# Fitting a nanobody to a FlgM domain protein

The target was an anti-sigma-28 factor FlgM C-terminal domain-containing protein from Pseudomonadota. Its largely helical site mixed hydrophobic side chains with acidic ones, so a binder had to cover nonpolar surface without stranding carboxylates away from water or a polar partner. All structures and binding outcomes here came from prediction, and none was measured.

Target sequence: MAQQMGSGEIADLVHQMEQSEDDPRRCYALVKQRISEFRQSGYAIPDDLVRMERALMVECMQASQGR

Starting nanobody: QVQLQESGGGLVQPGGSLRLSCAASGSISSFYIMGWYRQDPGKGRELVALIFRNGTAIYAGSVKGRFTISRDNAKNTVYLEMSSLKPEDTAVYYCNARRVIGAGGAESFWGQGTQVTVSS

Folding the sequences together gives this model.
């Protein structure tokens, strides 16, 4: 059975987002790092992370376009 | 300046339901994340649910399957539908919203909180 991310992992990510007073780019990087860690370990990637990553990717593009 | 106002809290028996509302004084379409957090006295604030601008909803494991977050852009309001409530859900519930400001920064807003008490 793949090692599942517990509810504390999502809360930890959200806390990091709050602590950094995050624009979506930093939030996106945090989520991508977690996904990469699951992928490299061979564990199933939690669906919540995939959904967060998709939602944040659009926001990162919009933040960049504000130039 | 955006103001967030929570409502809908109260006293309810275990197994009961409540609907919390968070009304914003401006358009919520400018926020890339809105969410609900809760806090017991003497403890840190914990995530309950998030909703992204595109409608993606994320939940803390302790509330998955019992709570539903939703947004209504026309009313500039975010909701938390709570069912199968447990004494452990007793807390002050806060609405939070975040938006991008120029130069790659972000701005966060918090409401004043609404009390939810689940007790026999």
């Amino acid at each position: 059975m793949a090692q599942q991310m517990g509810s504390g992992e999502i809360a930890d990510l959200v806390h990091q987002m709050e602590q950094s007073e995050d624009d979506p780019r930093r939030c996106y990087a945090l989520v991508k790092q977690r996904i990469s860690e699951f992928r490299q370990s061979g564990y199933a990637i939690p669906d919540d992370l995939v959904r967060m990553e998709r939602a944040l990717m659009v926001e990162c593009m919009q933040a960049s376009q504000g130039r | 300046q955006v103001q967030l106002q929570e409502s809908g809290g109260g006293l309810v028996q275990p197994g009961g339901s409540l609907r919390l509302s968070c009304a914003a004084s401006g358009s919520i379409s400018s926020f890339y994340i809105m969410g609900w957090y809760r806090q017991d006295p003497g403890k840190g604030r914990e995530l309950v649910a998030l909703i992204f601008r595109n409608g993606t909803a994320i939940y803390a494991g302790s509330v998955k399957g019992r709570f539903t977050i939703s947004r209504d852009n026309a009313k500039n309001t975010v909701y938390l539908e709570m069912s199968s409530l447990k004494p452990e859900d007793t807390a002050v519930y806060y609405c939070n919203a975040r938006r991008v400001i120029g130069a790659g920064g972000a701005e966060s807003f918090w409401g004043q909180g609404t009390q939810v008490t689940v007790s026999s």

Numbering runs sequentially along each chain, without an antibody scheme, and residues belong to the binder unless marked as the target's. Each trial edited the baseline, meaning the best design up to that point.

## Trial 1

Introduced into the starting baseline, R53S, T56Y and R98N produced a large loss in predicted binding. In CDR2, R53 had formed a salt bridge with target E59 and T56 had rested on target R51, while R98 in CDR3 had lain against target E18. The variant could not be placed reliably. Removing two positive charges beside acidic residues was a plausible cause.

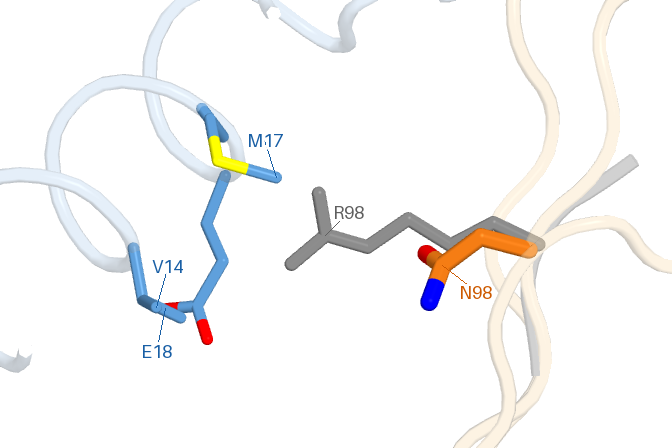
R98N overlaid on the baseline pose, with the old side chain gray, the new one orange and target V14, M17 and E18 blue. Each close-up shows one of several predicted models, with close polar atoms joined by dashes; the text goes by what most predictions agree on, which may be fewer bonds.

## Trial 2

After Y32R, T56I and G105S, the binder was predicted to hold the target far more loosely than the baseline did. Y32 in CDR1 had covered target P24, L56 and E59, whereas G105 only grazed target D23. No dependable pose emerged, but arginine may have been a poor substitute for a flat ring on this partly nonpolar patch.

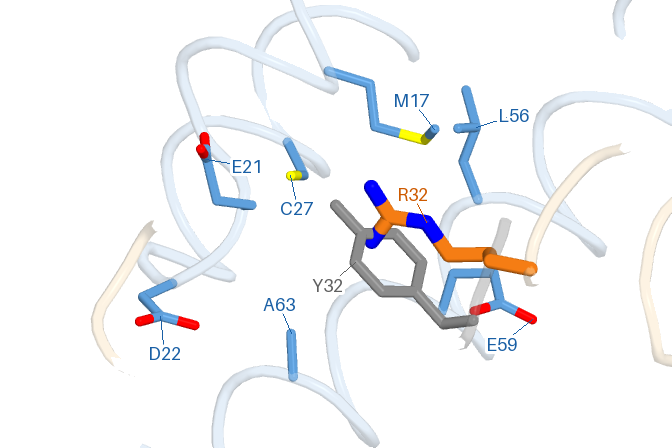
Y32R near target D22, L56 and E59.

## Trial 3

The variant carrying Y32F, N54D and R98G was computed to be strongly destabilizing for binding. Its placement was uncertain. The edits removed a hydroxyl, added an acid where N54 had touched target A55, and deleted the cation beside target E18. A more negative binder probably suited this acidic site less well.

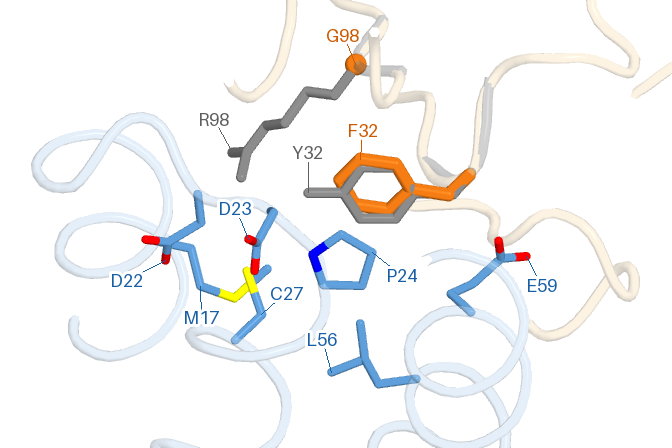
Y32F and R98G overlaid on the baseline pose, near target M17, P24 and E59.

## Trial 4

Had Y32F, R53K and T56L gone ahead, they would have given a weaker predicted binder than the baseline. The ring at 32 and the charge at 53 survived, yet no convincing complex was found. The tyrosine hydroxyl, arginine's geometry at target E59 or threonine's fit against target R51 could each have mattered.

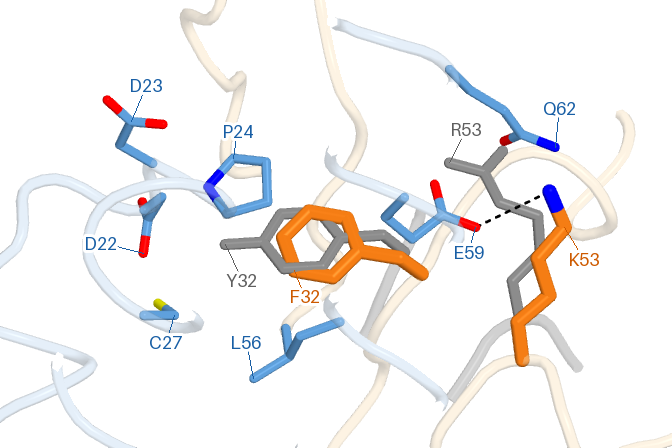
Y32F and R53K near target P24, L56 and E59.

## Trial 5

The verdict on Y32F, L50Y and G105R was reduced predicted binding. Y50 kept leucine's contact with target V14 and added a hydrogen bond to target E18. However, F32 lacked the contact with target L56, I58 lost target R51, and R105 merely brushed target D23. The new bond apparently did not repay the lost packing.

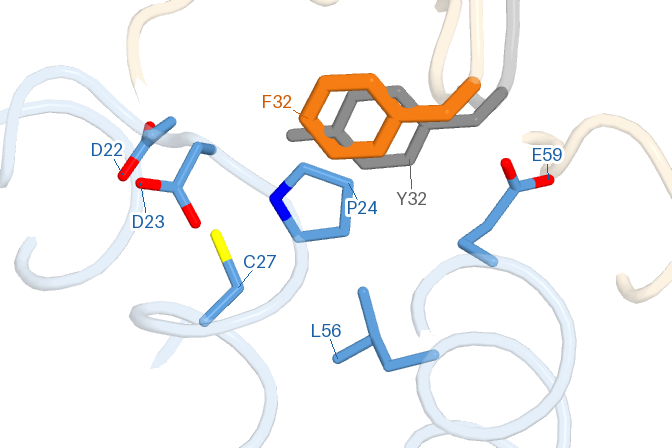
Y32F among target P24, C27, L56 and E59.

## Trial 6

Introduced into the baseline, F52S, N54R and R98F produced a steep loss in modelled binding. F52 had covered target M52, A55 and L56, a hydrophobic patch that small, polar serine would be unlikely to fill. The charge beside target E18 also disappeared. With no trustworthy pose, either explanation remained tentative.

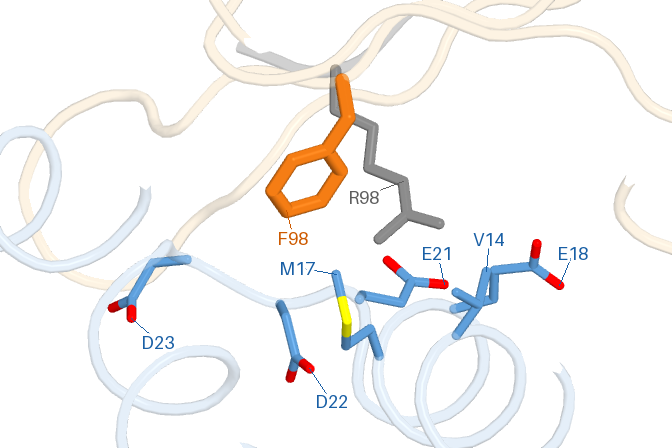
R98F overlaid on the baseline pose, near target M17, E18 and D22.

## Trial 7

After I33V, R53E and A57S, the binder's predicted hold was looser than the baseline's. I33 had scarcely reached target M17, and A57 had bonded to target R51 through its backbone, which serine could also do. The new contacts were unresolved, but charge reversal opposite target E59 seemed the likeliest problem.

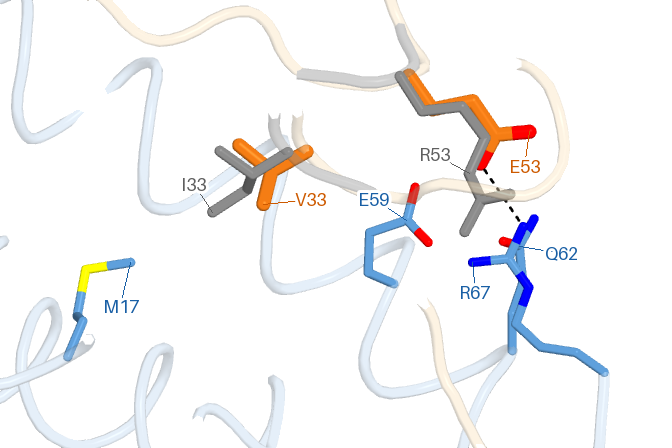
R53E and I33V near target M17, E59 and Q62.

## Trial 8

The variant carrying R98K, A103G and G105R was computed to be stabilizing for binding and became the baseline. Where R98 had leaned on target E18, K98 formed a salt bridge with target D22. R105 made another with target E21. Position 103 had no steady contact before or after, and Y32 lost target L56.

Pairing CDR3 cations with the target's acidic loop probably outweighed that loss. G105R had made no such bridge in trial 5, so its contribution seemed to depend on the accompanying edits.

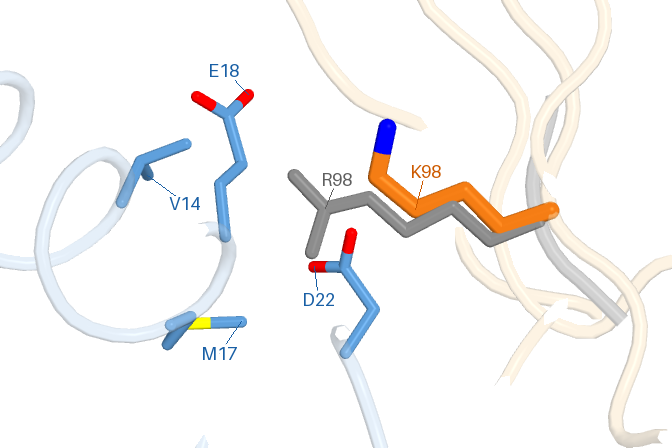
R98K near target M17, E18 and D22.

## Trial 9

Adopting A57D, I58Q and K98R would have given a far poorer predicted binder than the new baseline. I58 had nestled against target D48 and M52, and K98 had paired with target D22. The variant had no reliable pose. Extra acidity, a polar residue at 58 or disruption of the lysine bridge could each have contributed.

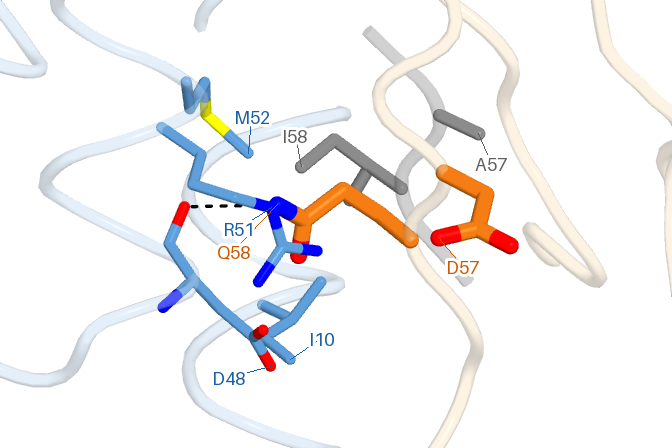
I58Q and A57D near target D48, R51 and M52.

## Trial 10

The verdict on Y32H, T56W and Y59L was sharply reduced predicted binding. In the baseline, Y32 hydrogen-bonded to the backbone of target D22, while Y59 only skimmed target I10. Histidine may have been too short for that bond, and tryptophan too bulky beside target R51, though no credible complex was available to show this.

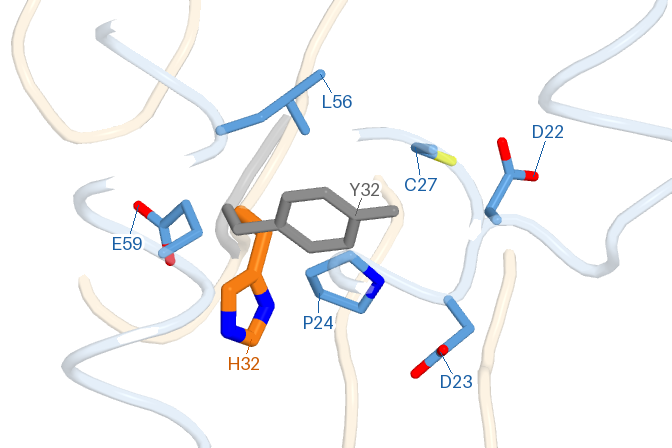
Y32H overlaid on the baseline pose, near target D22, P24 and E59.

## Trial 11

Introduced into the baseline, F52Y, A57Y and G104K produced a gain in predicted binding, and all three were carried forward. Y52 stayed on target A55 and L56 but left target M52. Y57 preserved the backbone bond to target R51, and K104 only grazed target D23 and P24.

Elsewhere, Y32 gained packing against target D22 and L56, R53 gained a hydrogen bond to target Q62, and A106 lost its packing against target D22. The edited residues' own contacts did not explain the gain, which may have come from better seating of their neighbours.

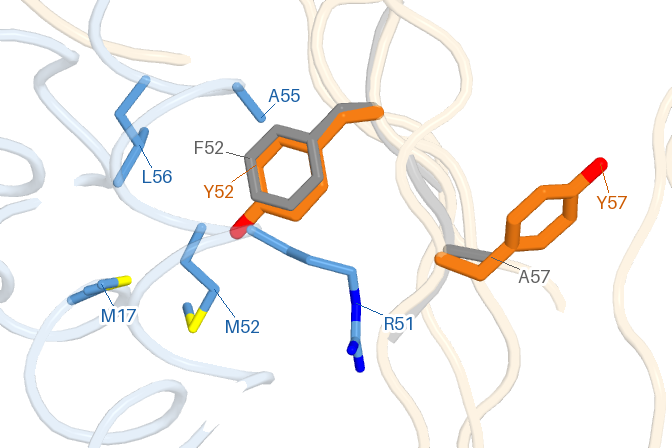
F52Y and A57Y near target R51, M52, A55 and L56.

## Trial 12

After K98R, G103A and R105G, the binder was expected to hold on much more loosely than the baseline. This reversal of trial 8 left no well-defined pose. K98 had bridged target E18 and D22, and R105 had rested on target E21. The result supported the earlier trio as a set without singling out a member.

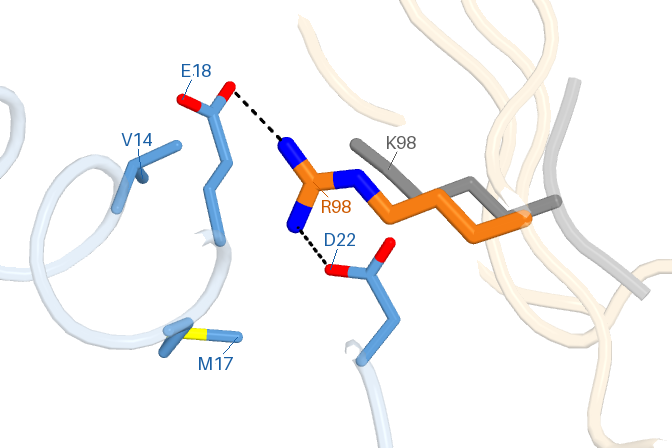
K98R near target V14, E18 and D22.

## Trial 13

The variant carrying Y32S, R53Q and G103K was modelled as strongly destabilizing for binding. It gave up a ring touching four target residues and the charge paired with target E59, and could not be positioned with confidence. Those losses probably mattered more than position 103, which had hardly met target A63 and R67.

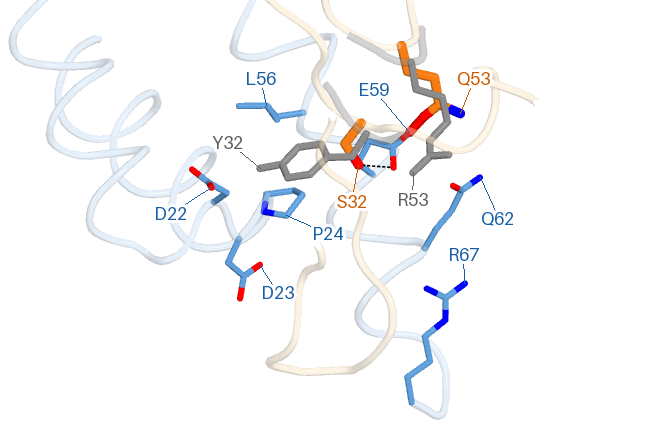
Y32S and R53Q near target P24, E59 and Q62.

## Trial 14

Had Y52F, R99P and R105S gone ahead, predicted binding would have fallen far below the baseline's. F52 regained target M52 and P99 picked up target D22, but S105 barely reached target E21. The binder shifted, breaking the Y32 bond to target D22 and separating L50 from target V14 and V100 from target P24. Proline's constrained backbone may have reshaped CDR3.

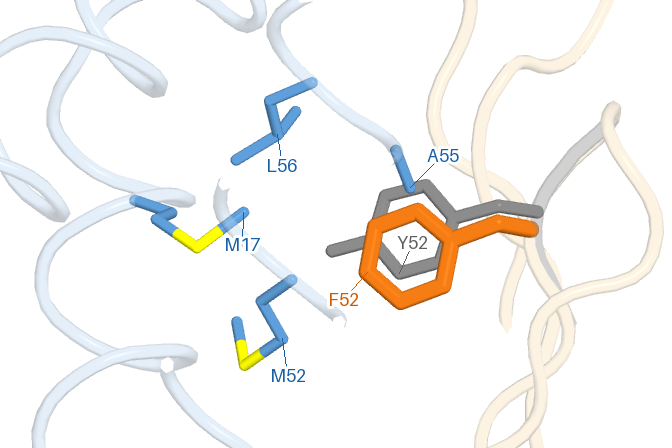
Y52F near target M52, A55 and L56.

## Trial 15

The verdict on V100W, G102Q and R105K was reduced computed binding. W100 extended valine's contact with target P24 to target D23, R25 and A63, and Q102 settled against target R67. However, K105 had no steady partner, Y32 lost target L56, and R53 lost its bond to target Q62. The added bulk seemed to come at the expense of more useful contacts.

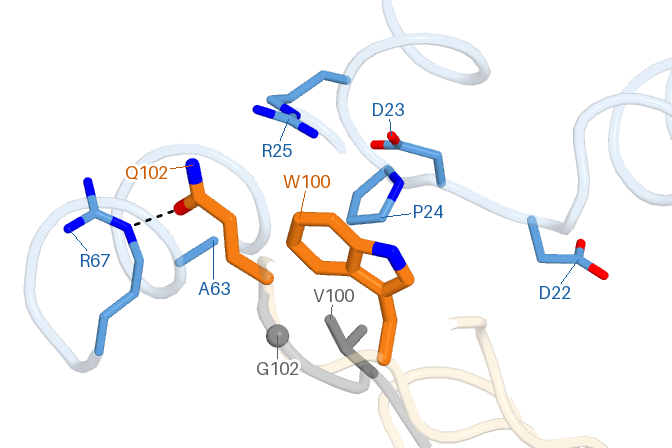
V100W and G102Q near target P24, R25, A63 and R67.

## Trial 16

Introduced into the baseline, Y32F, N54D and G103M produced a large predicted loss in binding, with no dependable pose. Phenylalanine lacked the hydroxyl that probably bonded to target D22, and aspartate brought negative charge beside target A55, a helical turn from target E59. Both edits had also appeared in trial 3, so their effects remained entangled.

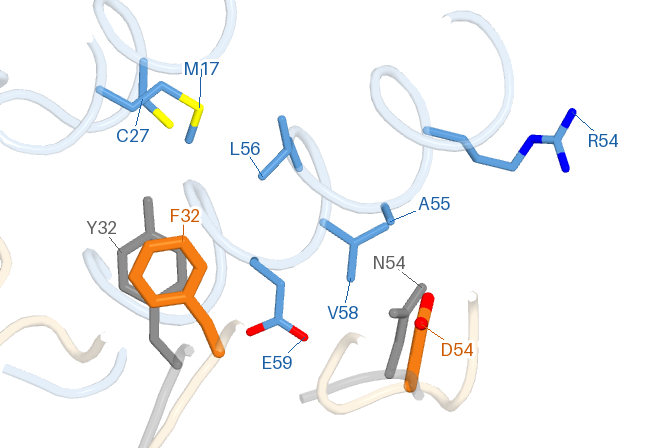
Y32F and N54D near target A55, L56 and E59.

## Trial 17

After L50Y, R53Y and K104F, the modelled hold was far looser than the baseline's. Rings replaced the leucine on target V14, the arginine engaging target E59 and Q62, and the lysine near target D23. The resulting arrangement was uncertain, but losing two cations probably weakened attraction to the site.

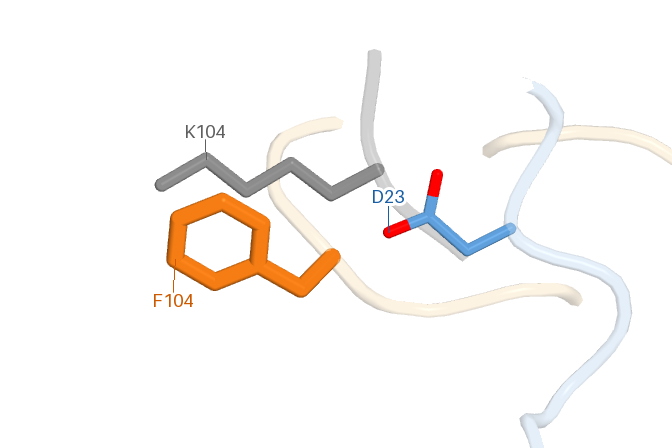
K104F overlaid on the baseline pose, near target D23.

## The final design and the target's preferences

The best design came from trial 11. It carried F52Y, A57Y, R98K, A103G, G104K and G105R and was predicted to bind far better than the start, with moderate confidence in its interface.

Final sequence: QVQLQESGGGLVQPGGSLRLSCAASGSISSFYIMGWYRQDPGKGRELVALIYRNGTYIYAGSVKGRFTISRDNAKNTVYLEMSSLKPEDTAVYYCNAKRVIGGKRAESFWGQGTQVTVSS

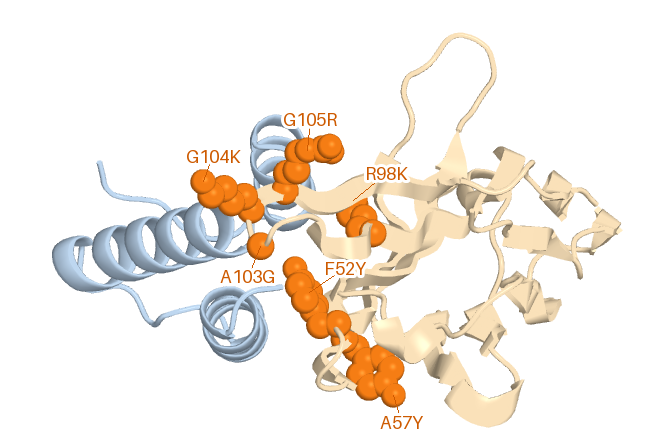
The final complex, with the target pale blue, the binder pale orange and side chains differing from the start as orange spheres.

The predictions favored cations facing the target's acids: R53 at target E59, K98 between target E18 and D22, and R105 at target E21. They also favored tyrosine at 32, for both packing and hydrogen bonding, and an aromatic ring at 52 over target A55 and L56. Aliphatic L47 and L50 covered target V14, and I58 met target I10 and M52. Framework Y37 and K64 supplied polar partners for target E18 and D48, though neither was varied.

Variants that replaced Y32 or R53, added acids to CDR2, put small or polar aliphatic side chains at 52 or 58, or placed proline at 99 all had weaker predicted binding. Because edits always came in threes, these preferences were inferred from combinations. Overall, the predictions favored preserving the central packing and charge pairs over adding contacts at their expense.